# Substitutions in a nanobody designed against a U2A'/phosphoprotein 32 family protein

The target is a U2A'/phosphoprotein 32 family A C-terminal domain-containing protein from Euteleostomi.

Target sequence: MCVKIRCRELNVNKNYFTSFKQLPKLPQIQHLSLAENNIMTLSGISDLRHTPLESLILKRNPCEFQESYRQHVFSSLPNLKILDGIPKLPEDCSPPDPSFLPRMCTVL

Starting nanobody, numbered sequentially along the chain: QLQLVESGGGLVQAGGSLRLSCTASGSADQMGWFRQGPGKEREFVAVISLSSGRTYYVDSVKGRFTISRDNAKNTLYLQMNSLKSEDTAVYYCAAALSLSSSYIYWGKGTRVTVSS

Modelled complex:
């Protein structure tokens, strides 16, 4: 596990993390991989909102297979560019609940 | 507050089957099963997407376990076939109101013991 303030890339695949709250502080993180963990909800993910995080891998976690997964991640991390190797798409900007009116989502 | 009640655990011979049930006191968007074996970390077992019915399983149980849900009763099932001693664990039902929830609701667990 990397706990350094200057850590820009971290791969903690194949562990037993259940939430983002278990991560060390990563103020400079750019590329984070948590594939094959036990993450069911996105609890704690907003702590990454103020980091330079560009790419996140969460595939093969329970959360991946839930309804509106990509929309929830991009709603929680509006500056994220790539999820699971796939860049943000227009449909990822839709609200996770279809009954919500769209608020703000810009595909750039 | 969401309450989850598991049942159906017990002692079973290797190669046998058990069906676990989990009844929720209210609606949840996400439900799944975790387990904790003796001296081990709690690990993911299976999850079902409540709207699509899509399922996902940890590799060690694929082909042997089936997760399903009765939508009308807020009841989650785990059919466990071809049980192995390595499946011995306390099985926990888990639920979250959304992917953005800060809480995962857990049942008290139901014990499964697989004897050789």
């Amino acid at each position: 596990m990397c706990v350094k303030i200057r850590c820009r890339e971290l791969n903690v695949n194949k562990n037993y993390f259940t939430s983002f709250k278990q991560l060390p502080k990563l103020p400079q993180i750019q590329h984070l991989s948590l594939a094959e963990n036990n993450i069911m909800t996105l609890s704690g993910i907003s702590d990454l909102r103020h980091t330079p995080l560009e790419s996140l891998i969460l595939k093969r976690n329970p959360c991946e297979f839930q309804e509106s997964y990509r929309q929830h991640v991009f709603s929680s991390l509006p500056n994220l560019k790539i999820l699971d190797g796939i860049p943000k798409l227009p449909e990822d900007c839709s609200p996770p609940d279809p009954s919500f009116l769209p608020r703000m989502c810009t595909v750039l | 507050q969401l309450q989850l009640v598991e049942s159906g655990g017990g002692l079973v011979q290797a190669g046998g089957s058990l069906r676990l049930s989990c009844t929720a006191s209210g609606s949840a968007d996400q439900m799944g099963w975790f387990r904790q074996g003796p001296g081990k970390e709690r690990e993911f077992v299976a999850v079902i997407s409540l709207s699509s019915g899509r399922t996902y399983y940890v590799d060690s149980v694929k082909g042997r376990f089936t997760i399903s849900r009765d939508n009308a009763k807020n009841t989650l099932y785990l059919q466990m076939n071809s049980l192995k001693s390595e499946d011995t664990a306390v099985y926990y039902c888990a639920a979250a109101l959304s992917l953005s929830s800060s809480y995962i609701y857990w049942g008290k667990g139901t014990r499964v013991t697989v004897s050789s």

All structures and binding outcomes here are computed predictions rather than measurements, with outcomes reflecting how a model scores the interface.

## 1. R54→Y/Y56→R

R54→Y/Y56→R is predicted to bind far more weakly than the starting design, which remains the reference. Binder Y56 originally rests against target R60 and F65, while binder R54 grazes F65. The mutant cannot be placed reliably. Swapping an aromatic ring for a positive charge beside target R60 is a plausible cause, though neither substitution is tested alone.

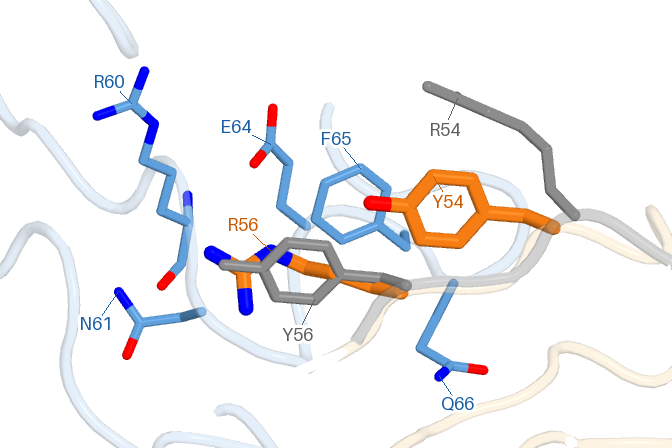
Y56→R/R54→Y laid onto the reference pose, with old side chains gray, new ones orange and target residues, including R60 and F65, blue. Dashes in these pictures mark polar contacts in a single prediction; the discussion ignores those that don't recur across predictions.

## 2. L99→E/Y103→M

With L99→E/Y103→M, predicted binding is much weaker. Binder L99 forms a backbone-to-backbone hydrogen bond with target L42 and nestles among L42, C63, Q66, Y69 and H72, whereas binder Y103 has no stable contact. No dependable pose emerges, probably because a carboxylate is costly to bury where leucine fits.

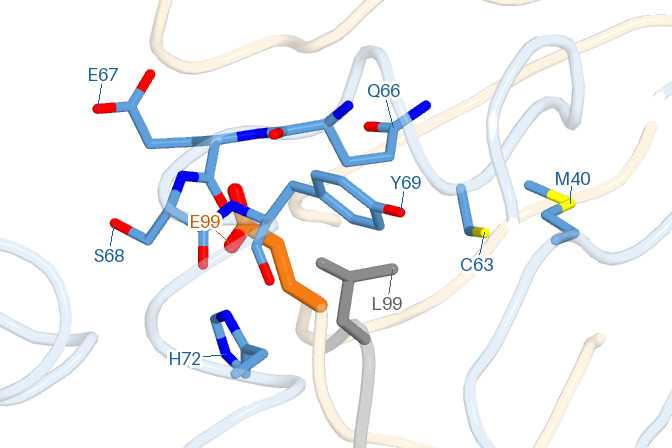
L99→E overlaid on the reference pose near target C63, Q66, Y69 and H72.

## 3. D29→Y/G32→S

D29→Y/G32→S is predicted to boost binding and becomes the reference. Binder position 29 loses a faint contact with target Q66, while S32 brushes target P62 as well as M40. These small shifts do not explain the gain. In the new model, however, binder Q30 hydrogen-bonds to the target M40 backbone, so the loop may sit more favorably.

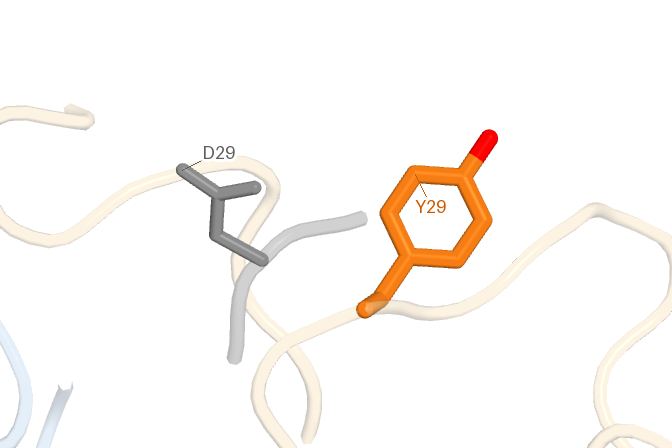
D29→Y, with no target residue near enough to draw.

## 4. Q30→N/L99→G

Q30→N/L99→G is far inferior by the score, and its placement is uncertain. Besides its hydrogen bond, binder Q30 lies against target M40 and Q66, and the shorter asparagine may not reach them. Glycine removes the whole side chain that binder L99 inserts between target L42 and H72. Either loss could be responsible.

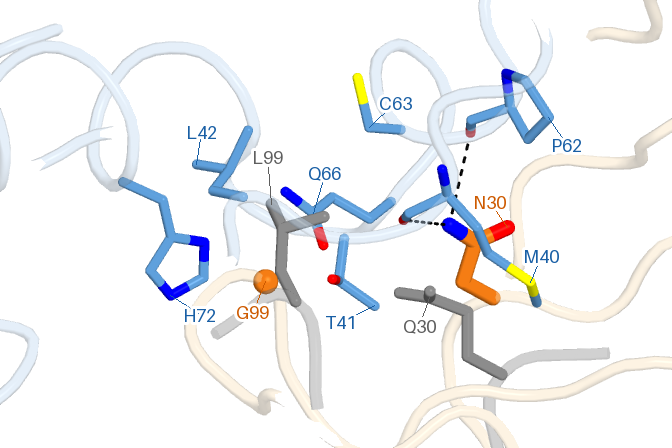
L99→G/Q30→N with target M40, L42, Q66 and H72.

## 5. Q30→R/S32→G/A96→R/S101→D

Predicted binding is far weaker for Q30→R/S32→G/A96→R/S101→D, with no trustworthy pose. In the reference, binder Q30, S32 and A96 all border target M40, and binder S101 makes a backbone hydrogen bond to target T41. Two bulky arginines and an aspartate may crowd this uncharged patch, but their effects cannot be separated.

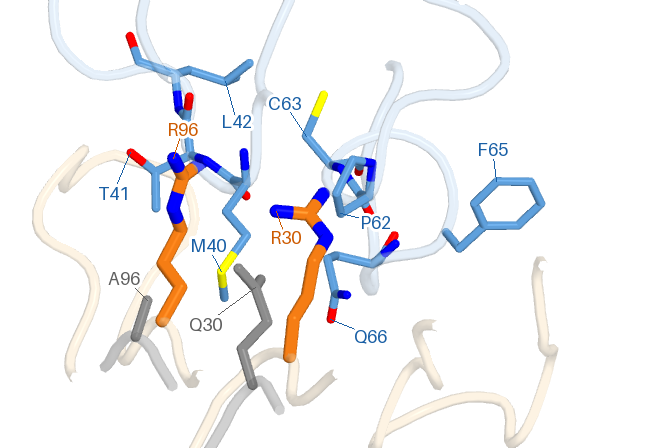
Q30→R/A96→R superimposed on the reference pose beside target M40, T41 and Q66.

## 6. Q30→H/V47→M/R54→S/S101→Q

Q30→H/V47→M/R54→S/S101→Q is predicted to diminish binding sharply. Binder V47 normally meets target P62 and F65, and binder R54 also leans on F65. The mutant has no convincing pose, perhaps because it reshapes that packing while also replacing the hydrogen-bonding glutamine at position 30.

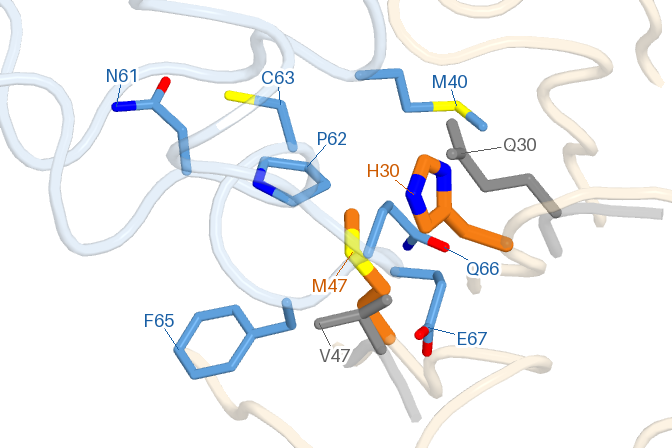
Q30→H/V47→M laid onto the reference pose near target M40, P62, F65 and Q66.

## 7. S51→K/S52→H

S51→K/S52→H is predicted to bind more tightly, and both substitutions are carried forward. Of the two serines, only S51 hydrogen-bonds to target E67. Now binder K51 and H52 each make a backbone hydrogen bond to that glutamate and lie against it. The wider contact may help, as may lysine's positive charge near an acidic residue.

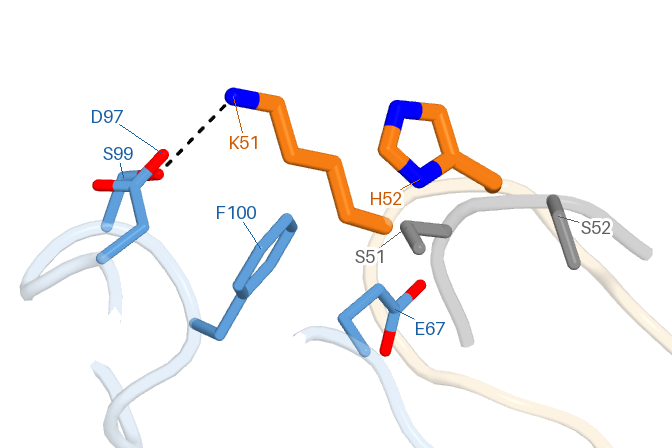
S51→K/S52→H with target E67, D97, S99 and F100.

## 8. Y29→V/R54→Q

Y29→V/R54→Q is inferior by the score and is dropped. Binder Y29 skims target Q66 and E67, while valine reaches only Q66. Binder R54 rests on target F65, but glutamine finds no lasting partner. Losing arginine's long side chain against the ring is a reasonable, unisolated explanation.

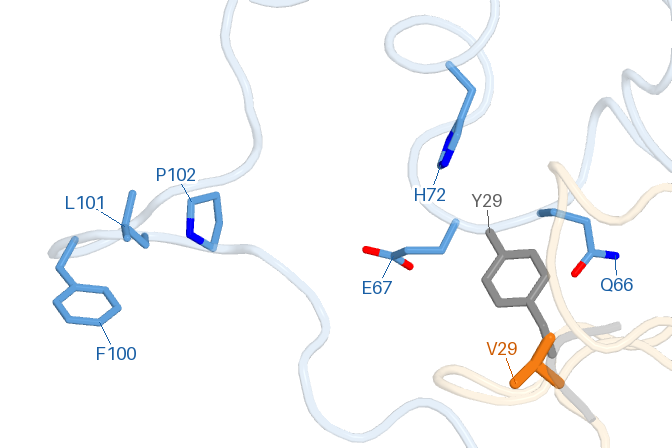
Y29→V with target Q66, E67, H72 and F100.

## 9. S32→G/L50→W/H52→S/L99→A

For S32→G/L50→W/H52→S/L99→A, predicted binding is weaker. Binder A99 keeps the backbone bond to target L42, but of leucine's packing partners only target H72 remains. Binder W50 trades a backbone bond to target E67 for contact with target F100, S52 still bonds to E67, and G32 no longer grazes target P62.

Elsewhere, binder Q30 gains a bond to the target P62 backbone, and binder V47 loses target F65. The lost packing may outweigh the additions.

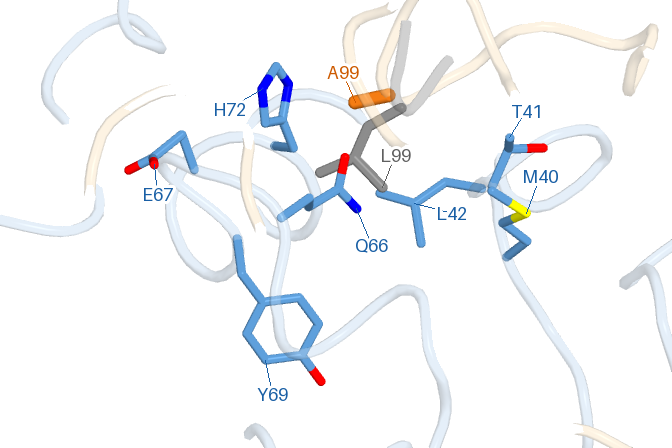
L99→A among target L42, Q66, Y69 and H72.

## 10. Y29→M/I104→L

Y29→M/I104→L is predicted to bind much more weakly. Binder M29 still grazes target Q66, though no longer E67, and binder L104 sits against target M40 as isoleucine does. The contacts do not account for so large a drop.

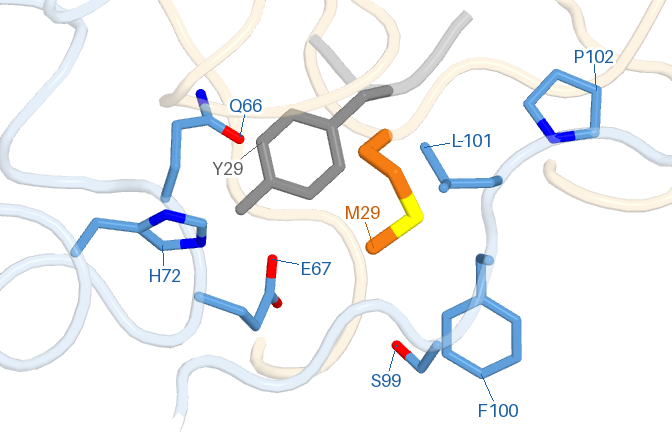
Y29→M with target Q66, E67, H72 and F100.

## 11. S49→D/S102→G

S49→D/S102→G is predicted to diminish binding greatly. Binder S49 hydrogen-bonds to target E67, whereas aspartate puts a second negative charge beside it. Position 102 keeps its light contacts with target K21 and S43, so repulsion is the likelier cause. A new bond from binder Q30 to the target P62 backbone does not compensate.

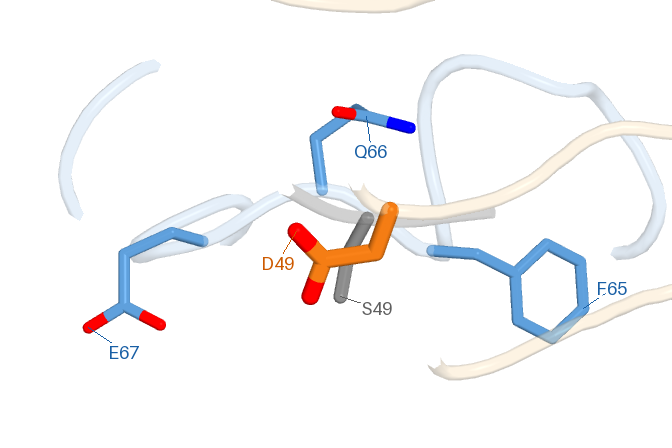
S49→D beside target F65, Q66 and E67.

## 12. T55→Y/Y56→F/S100→L/Y103→K

T55→Y/Y56→F/S100→L/Y103→K is superior by the score and takes over as the reference. Binder L100 settles against target L42 and H72, where serine has no steady contact. Binder Y55 now brushes target F65, F56 preserves the packing with target R60 and F65, and K103 has no regular partner. Extra nonpolar contact plausibly helps, but no single substitution can be credited.

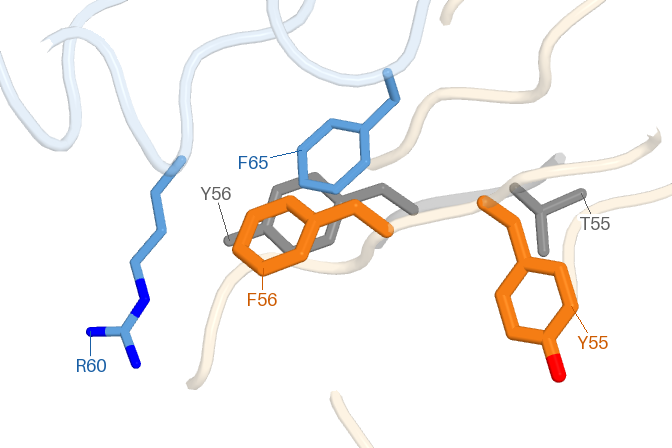
Y56→F/T55→Y with target R60 and F65.

## 13. S32→T/L100→N

S32→T/L100→N leaves predicted binding about the same, so the reference stays. Binder N100 only skims target L42, H72 and S76, while binder T32 fits more closely against target M40 and P62, and binder F44 picks up target N61. The gains and losses may cancel, or neither position may matter much.

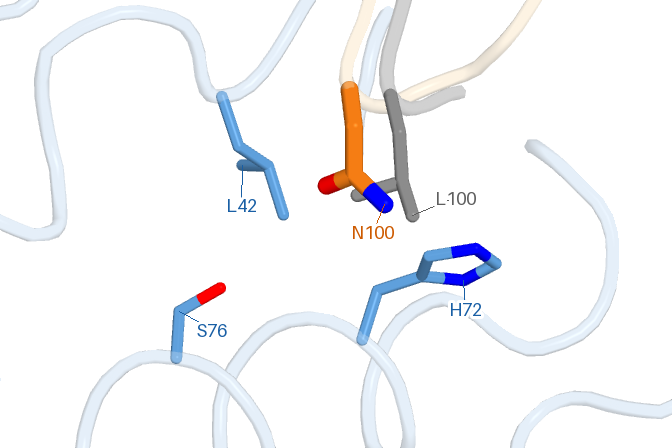
L100→N near target L42, H72 and S76.

## 14. F56→Y/S101→L

F56→Y/S101→L is predicted to bind more weakly. Binder Y56 keeps the ring contacts and adds a hydrogen bond to target R60, but binder L101 loses the backbone bond to target T41. That loss seems the likelier cause, although the substitutions are not separated.

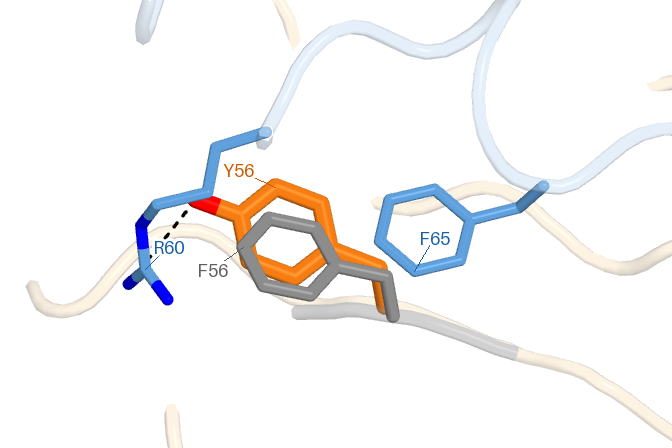
F56→Y beside target R60 and F65.

## 15. A94→V/S102→T

By the score, A94→V/S102→T is inferior. Binder position 94 meets target M40 with either side chain, and position 102 loses only a glancing contact with target K21. Valine may be too bulky beside the methionine, but the contacts give no clear explanation.

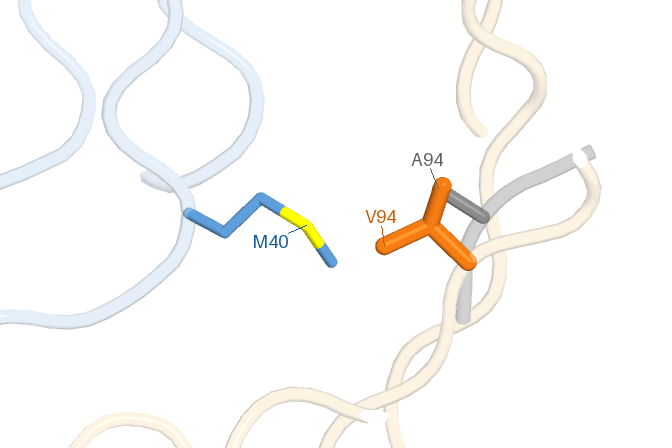
A94→V next to target M40.

## 16. S102→L/I104→T

Predicted binding is weaker with S102→L/I104→T. Binder T104 still contacts target M40, but its smaller, more polar side chain probably suits methionine less well. Binder L102 loses the light touch on target K21, and an added bond from binder Q30 to the target P62 backbone does not rescue the mutant.

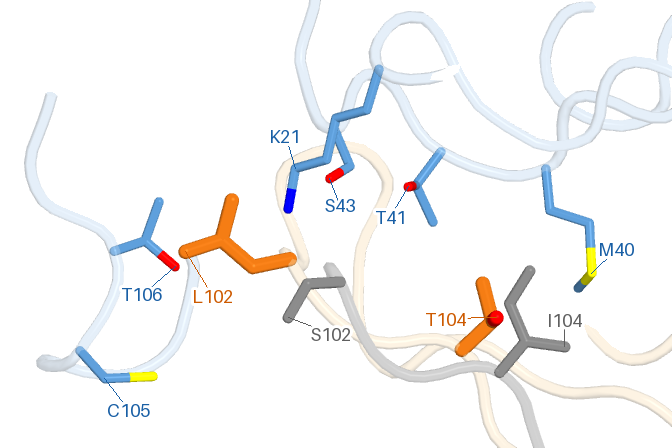
I104→T/S102→L with target K21, M40, T41 and S43.

## The resulting design and what the predictions favor

Mutant 12 is the best overall, carrying D29→Y/G32→S/S51→K/S52→H/T55→Y/Y56→F/S100→L/Y103→K. It is predicted to bind far more tightly than the start, and its interface is modelled with moderate confidence.

Final sequence: QLQLVESGGGLVQAGGSLRLSCTASGSAYQMSWFRQGPGKEREFVAVISLKHGRYFYVDSVKGRFTISRDNAKNTLYLQMNSLKSEDTAVYYCAAALSLLSSKIYWGKGTRVTVSS

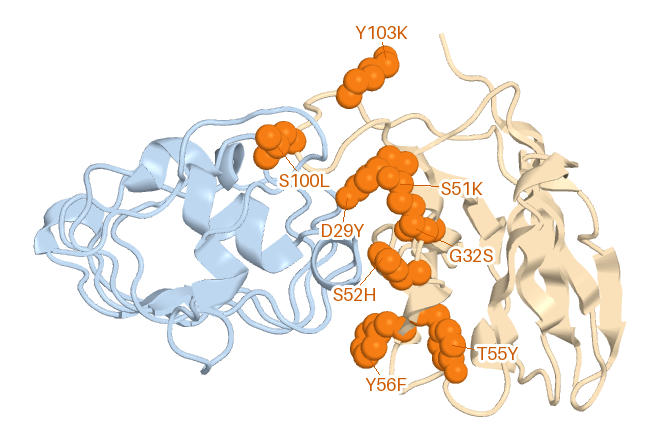
The whole final complex, with the target pale blue, the binder pale orange and side chains that differ from the start as orange spheres.

Every mutant combines substitutions, so preferences at single positions are inferences. The predictions favor leucine at binder position 99, bonded to the target L42 backbone and surrounded by L42, C63, Q66 and H72. Binder L100 extends that patch but appears more replaceable. Around target M40 and T41, they favor binder Q30 and S101 for hydrogen bonding, a small A94 and a nonpolar, branched I104. Along target R60, P62 and F65, they favor binder V47, R54 and an aromatic ring at 56. Binder F34 and E41 through F44 also support the interface, around target Y16 and N38, but are never varied.

Near target E67, the predictions favor neutral hydrogen-bonding or basic binder residues: Y29, S49, K51 and H52. Of these, only Y29 is among the final model's main contacts, bonding to the E67 backbone. They disfavor an acid beside target E67, arginine beside target R60, bulky charged groups around target M40, and shrinking or charging binder L99.